# Side-chain replacements in a minibinder against a DUF1934 protein

The binder covers a largely nonpolar patch of strands and adjoining loops on a DUF1934 domain-containing protein from Lachnospiraceae. It has 93 residues and meets this surface mainly through helices 1 and 4. All structures here are predicted, and all binding outcomes are inferred from them without measurement.

Target sequence: MTKEVMVSIKGLQFDQSADSEEIETIQWGQYYKKNGTHYVIYDELMEGCEEPTKNIIKFRERELNLTKRGLVNVYMVFEENKKNMTNYLTPYGGILIGLDTSKVSFTESEKEIRVNVDYALEVNYEYLADCKIEMYIRPKDNGGINLLS

Starting binder: MSEEDMKRIIRMMKDILMVLYIMFPNNPPSLFDKLFEIAEEGEKKGLSLDEIEEKMLEALKSFPKKAAEQMKPQLKNMFRILKKMEEELKKEQ

Here is the predicted structure of the unmutated complex.
């Protein structure tokens, strides 16, 4: 995997088909791996914002941490077979988010790293949704810019 | 239901919409803009939760089919939570 990457993140509702190619967010970012932990850093520009929101995703076997800093400020921990709670301050008040994670896994290949998280989302201890995160990390290159043609 | 209780329910609705916005970044931002607009209009006009829910579900039809199908169960669950909150506030009367 290269240091400069393309990051694609799909937040999916739970269903059997899980066909998600029409709902995909693509960002340019940085990737590195240290002591068996994978790090992805990317900026996103939310509509109406002058400054980007910084995203830091850290993952390893059975655990993924998501940090957003900017217009929104969140820290979310997904640990396989564990429920993690975090407080989120919104412009309208505060809300308690529950992340009841059943699966955190990833695969690595020359072409991509694929990360999958299955979890139940709660707000103030009430079930809201069964969710999936599907993230793809791909080299930022043309693949075919080498000597061929 | 008191005007103060309605304000509390609408704040919770907006809080939940913000959570959904963050957790599903692949949805069109205009979809959430529309949902927030409906919530604010519903408060202003004194609509019931059932009326606000119907308006939000109807509004989904103007968005891409996959986004609408994905969001529909999330909205139904949000209104289940909000209706439970409404019942609890009535018991405190």
């Amino acid at each position: 995997m290269t240091k400069e990457v393309m990051v694609s993140i799909k937040g999916l509702q739970f269903d059997q088909s899980a066909d998600s190619e029409e709902i995909e967010t693509i960002q340019w970012g940085q990737y590195y791996k240290k002591n068996g932990t994978h790090y992805v850093i990317y900026d996103e520009l939310m509509e109406g914002c002058e400054e980007p929101t910084k995203n830091i995703i850290k993952f390893r076997e059975r655990e993924l941490n998501l940090t957003k800093r900017g217009l929104v400020n969140v820290y979310m921990v997904f640990e396989e077979n564990k429920k993690n709670m975090t407080n989120y301050l919104t412009p309208y008040g505060g809300i308690l988010i529950g992340l009841d994670t059943s699966k955190v896994s990833f695969t690595e290949s020359e072409k991509e790293i694929r990360v999958n998280v299955d979890y139940a989302l709660e707000v103030n201890y009430e079930y809201l949704a069964d969710c999936k995160i599907e993230m793809y990390i791909r080299p930022k290159d043309n693949g075919g810019i080498n000597l061929l043609s | 239901m008191s005007e103060e209780d309605m304000k509390r329910i609408i704040r919770m609705m907006k809080d939940i919409l913000m959570v959904l916005y963050i957790m599903f970044p692949n949805n069109p931002p205009s979809l959430f803009d529309k949902l927030f607009e409906i919530a604010e209009e519903g408060e202003k006009k004194g609509l019931s939760l059932d009326e606000i829910e119907e308006k939000m579900l109807e509004a989904l039809k103007s968005f891409p089919k996959k986004a609408a199908e994905q969001m529909k169960p999330q909205l139904k669950n949000m209104f289940r939570i909000l209706k439970k909150m409404e019942e609890e506030l009535k018991k405190e009367q």

Each mutant is built on and compared with the baseline, the best design so far.

## 1. P29Y and M78V

Binder P29 in helix 2 grazes target E47, and M78 in helix 4 grazes target L128. Should the binder carry P29Y and M78V, its predicted affinity will hold about steady, so the baseline stands. Y29 rests against target E47 and G48, while V78 remains marginal. The added loop contact apparently contributes little.

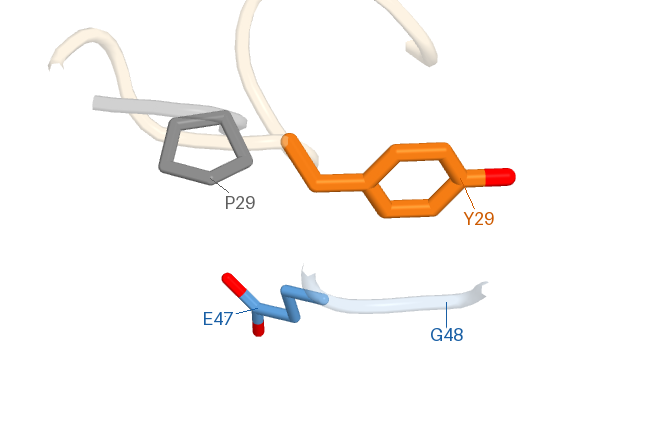
P29Y beside target E47 and G48, with old side chains gray, new ones orange and target residues blue. In every panel, a dashed line is a polar contact in that particular model; the description keeps to bonds found in a majority of the models.

## 2. I22M and R80E

Binder I22 in helix 1 contacts target K68, V72, V74 and Y88, while R80 in helix 4 hydrogen-bonds to the target Y127 backbone. Modeling suggests that, upon I22M and R80E, the binder loses much affinity, and both are dropped. M22 loses K68, and E80 has no lasting contact. Glutamate cannot donate arginine's hydrogen bond, a plausible cause, although neither replacement is isolated.

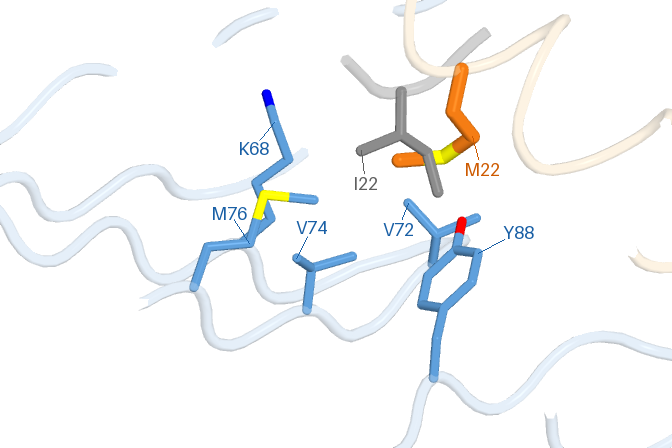
I22M with target K68, V72, V74, M76 and Y88.

## 3. R11N and I22V

In helix 1, binder R11 brushes target Y92, and I22 lies against V72, Y88 and their neighbors. With R11N and I22V applied, binding is presumably reduced, and neither is kept. N11 stays peripheral, while V22 reaches only V72. The shorter valine may underfill this site.

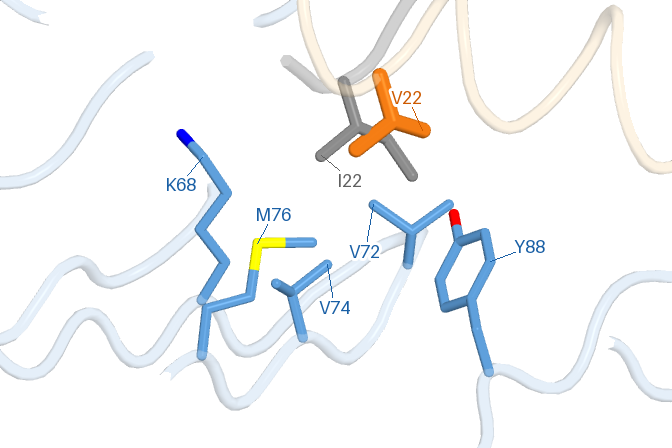
I22V with target K68, V72, V74, M76 and Y88.

## 4. D15E and M18Y

In helix 1, binder D15 hydrogen-bonds to target T90 and touches I95, while M18 contacts Y88 and T90. Should the binder carry D15E and M18Y, its predicted affinity will rise, making this mutant the baseline. E15 gives up the hydrogen bond but spans target Y92, G93 and I95, and Y18 adds P91 and Y92. Broader coverage of this loop may explain the gain, which belongs to the pair.

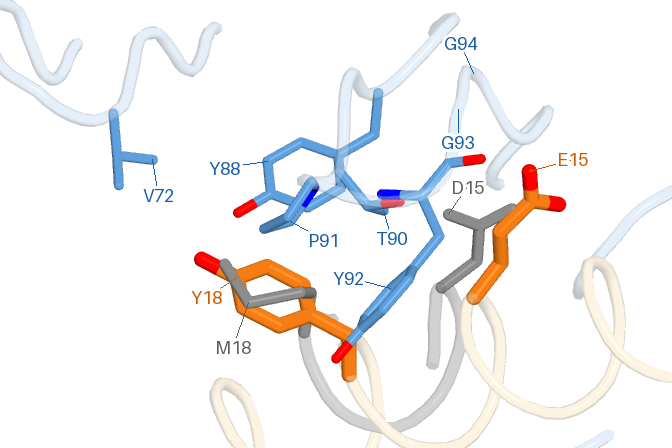
D15E and M18Y near target Y88, T90, P91, Y92 and G93.

## 5. Y18H

Binder Y18 lies across target Y88, T90, P91 and Y92. Modeling suggests that, upon Y18H, the binder gains affinity, and H18 enters the baseline. Histidine loses Y92, keeps the other contacts and hydrogen-bonds to Y88. Its smaller ring probably suits the site by combining packing with a polar partner for the tyrosine hydroxyl.

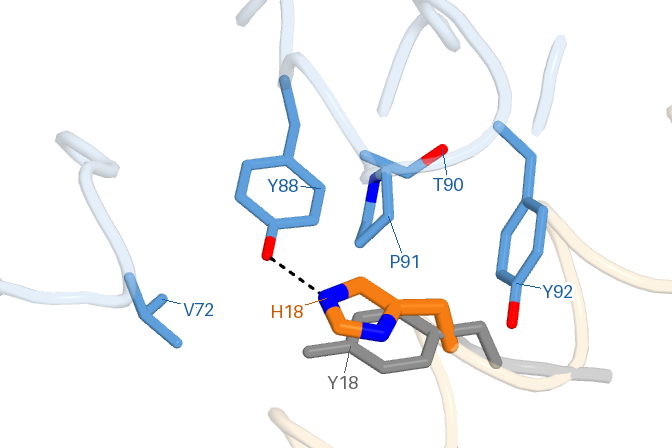
Y18H with target Y88, T90, P91 and Y92.

## 6. E15Q and N26H

Binder E15 contacts target Y92 and G93. N26, in the loop after helix 1, touches target I23 and T25 and hydrogen-bonds to the I23 backbone. With E15Q and N26H applied, binding is presumably maintained, leaving the baseline unchanged. Q15 hydrogen-bonds to the Y92 backbone, while H26 only skims the target. Either these changes offset each other or both matter little.

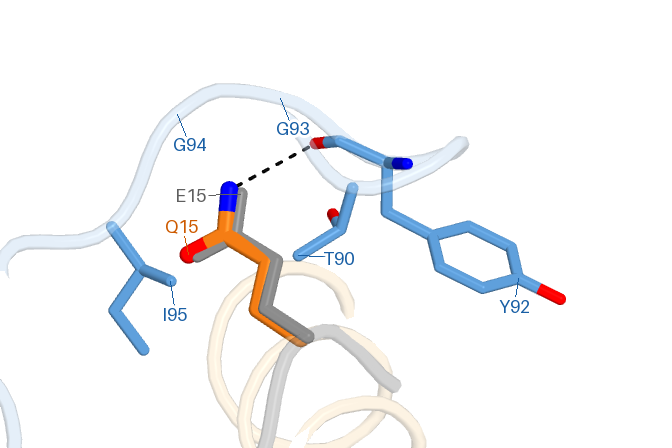
E15Q near target T90, Y92 and G93.

## 7. H18Y and N26H

Binder H18 hydrogen-bonds to target Y88, and N26 to the target I23 backbone. Should the binder carry H18Y and N26H, its predicted affinity will fall, so the baseline stays. Both bonds disappear, although Y18 regains Y92 and H26 touches I23. Reversing the gain of mutant 5 is probably enough to explain the decline.

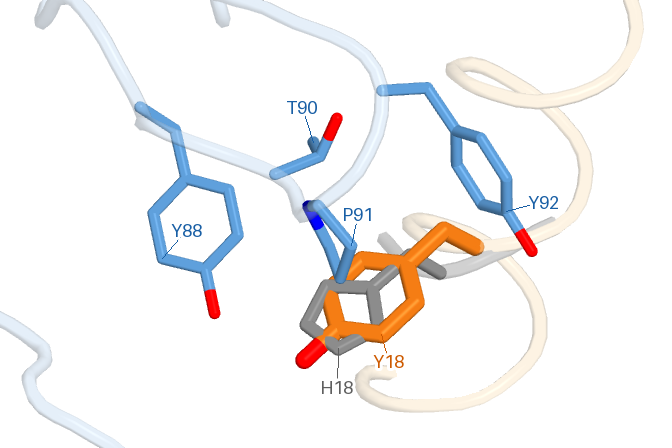
H18Y with target Y88, T90, P91 and Y92.

## 8. M23R

Binder M23, at the end of helix 1, contacts target M76, Y119 and L121. Modeling suggests that, upon M23R, the binder roughly retains its affinity, and M23 stays. R23 keeps L121 and trades the others for C131. Its long aliphatic stem may substitute for some of methionine's packing.

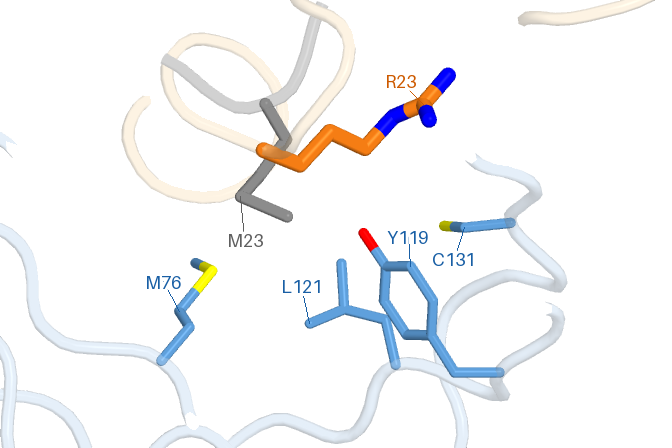
M23R with target M76, Y119, L121 and C131.

## 9. I16M and V19W

In helix 1, binder I16 touches target V123 and L128, and V19 sits against I95, I97 and V123. With I16M and V19W applied, binding is presumably much reduced, and the pair is discarded. M16 loses L128, while W19 reaches V74, M76 and Y88 and keeps only I97. Binder L20, M23 and F24 also lose contacts, suggesting that the bulky indole disturbs the helix's fit, though I16M may contribute.

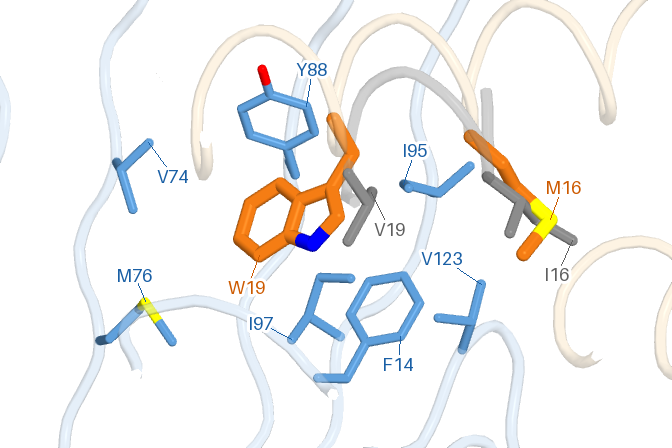
V19W and I16M with target M76, Y88, I95, I97 and V123.

## 10. F24Y and K66E

Binder loop residue F24 contacts target L12, Q13 and C131, and K66 in helix 4 forms a salt bridge with target E21. Should the binder carry F24Y and K66E, its predicted affinity will barely change, and the baseline remains. Y24 keeps only C131, and E66 sits near the like-charged target D15. These changes look unfavorable, so the contacts do not explain the tolerance.

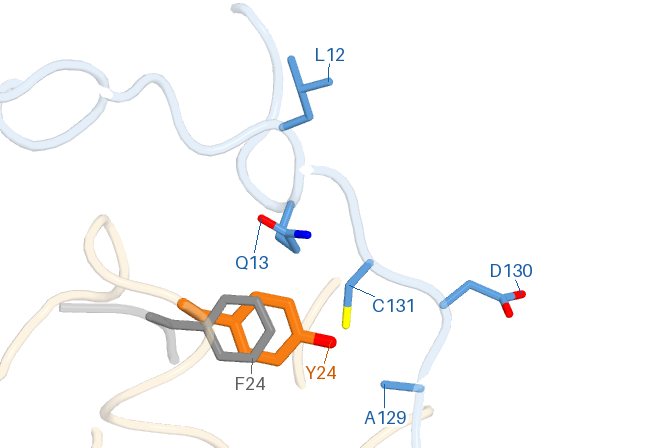
F24Y with target L12, Q13 and C131.

## 11. K14I and P73H

Binder K14 in helix 1 leans on target Y92, while P73 in helix 4 has no stable contact. Modeling suggests that, upon K14I and P73H, the binder loses much affinity, and neither is retained. The pose shifts, I14 disengages, H73 grazes target Y127, and binder H18 loses its bond to Y88. Either the shorter side chain at 14 or the loss of proline's backbone constraint could be responsible.

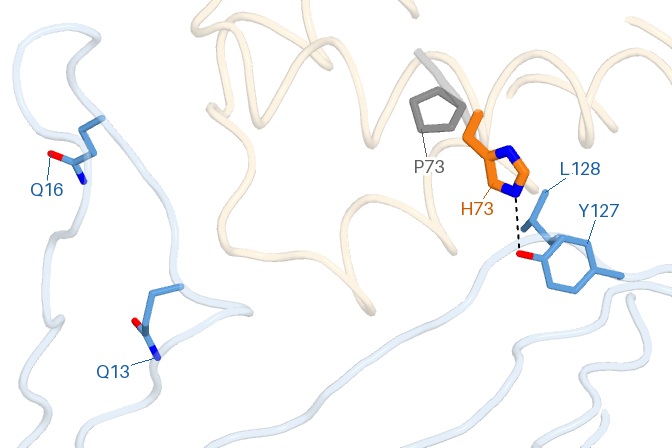
P73H near target Q13, Q16, Y127 and L128.

## 12. K14R and R80M

Binder K14 contacts target Y92, and R80 bonds to the target Y127 backbone. With K14R and R80M applied, binding is presumably reduced, so the baseline holds. R14 preserves the Y92 contact, but M80 finds no steady partner. As in mutant 2, loss of the arginine's hydrogen bond is a likely but unisolated cause.

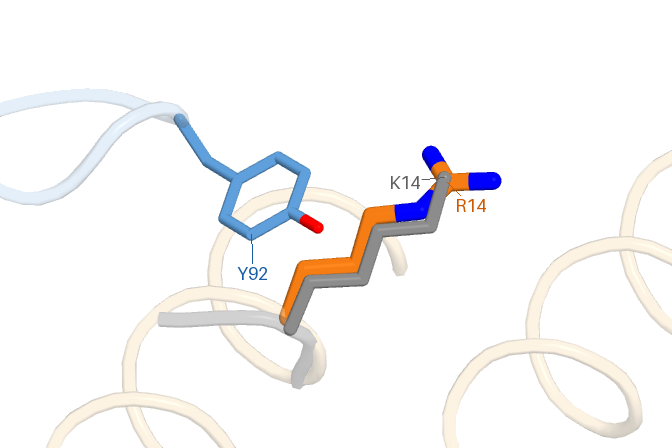
K14R beside target Y92.

## 13. N77H

Binder N77 in helix 4 rests on target L128 and hydrogen-bonds to its backbone. Should the binder carry N77H, its predicted affinity will fall sharply, and N77 is kept. The binder adopts a different pose, with H77 against target F14. The compact amide probably fixes helix 4 in a way that the ring cannot.

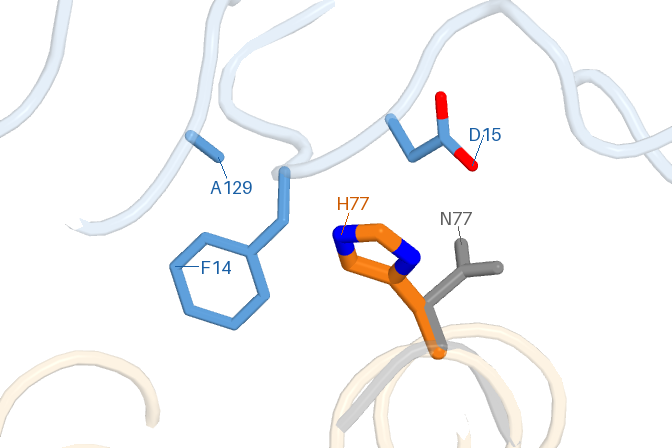
N77H with target F14, D15 and A129, the old binder laid onto the new pose.

## 14. H18Y and M23H

Binder H18 bonds to target Y88, and M23 contacts target M76, Y119 and L121. Modeling suggests that, upon H18Y and M23H, the binder gains affinity, and both enter the baseline. Y18 touches only T90 and P91, while H23 keeps methionine's contacts and hydrogen-bonds to Y88 and Y119. Since tyrosine earlier trailed histidine at 18, H23 plausibly drives the gain by taking over the Y88 bond, although it is never tested alone.

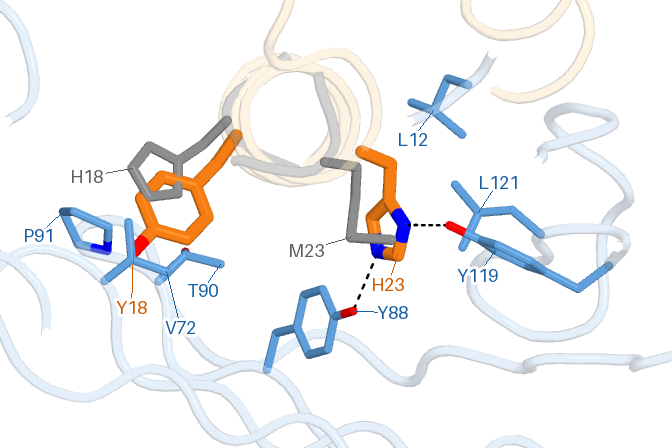
M23H and H18Y with target Y88, T90, P91, Y119 and L121.

## 15. L20M and F24G

Binder L20 in helix 1 contacts target L128, and F24 now rests on target A129. With L20M and F24G applied, binding is presumably reduced, and both are set aside. M20 keeps L128, whereas G24 only skims target G11 and Q13. Removing the ring may cost packing and loosen the loop, though L20M could share the effect.

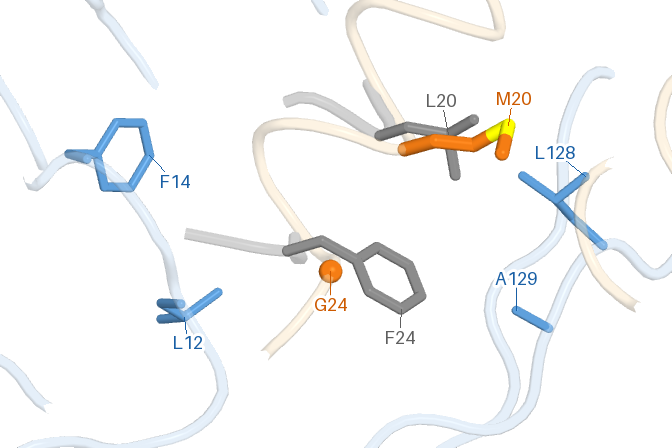
F24G and L20M with target L12, F14, L128 and A129.

## The best design and what the target favors

Mutant 14 is the best design, carrying D15E, M18Y and M23H relative to the start. Its predicted binding is far better, and its interface is modeled with confidence.

Final binder: MSEEDMKRIIRMMKEILYVLYIHFPNNPPSLFDKLFEIAEEGEKKGLSLDEIEEKMLEALKSFPKKAAEQMKPQLKNMFRILKKMEEELKKEQ

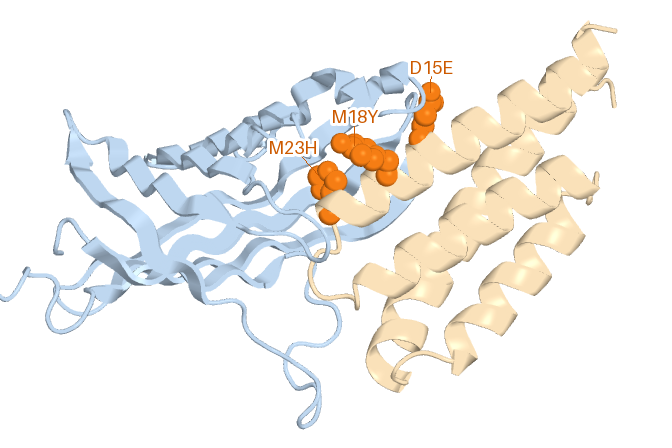
The final complex, with the target pale blue, the binder pale orange and side chains that differ from the start as orange spheres.

The predictions favor a helix 1 with medium-sized aliphatic side chains: binder I16 and L20 against target L128, V19 against I97 and L121, and I22 against V72 and Y88. They also favor a histidine that hydrogen-bonds to target Y88, from position 18 or, in the best design, from 23, where it also reaches Y119. Binder K14, E15 and Y18 cover the target's T90 to G93 stretch with long or aromatic side chains, and an aromatic residue appears useful at 24.

On helix 4, the predictions favor binder N77 and R80 as hydrogen-bond partners for the backbone of target L128 and Y127. Binder K84 keeps a nearby salt bridge to target E126, but is untested.

The clearest replacement to avoid is N77H. Evidence from paired replacements also argues against tryptophan at 19, valine or methionine at 22, glycine at 24, loss of arginine at 80, and K14I together with P73H.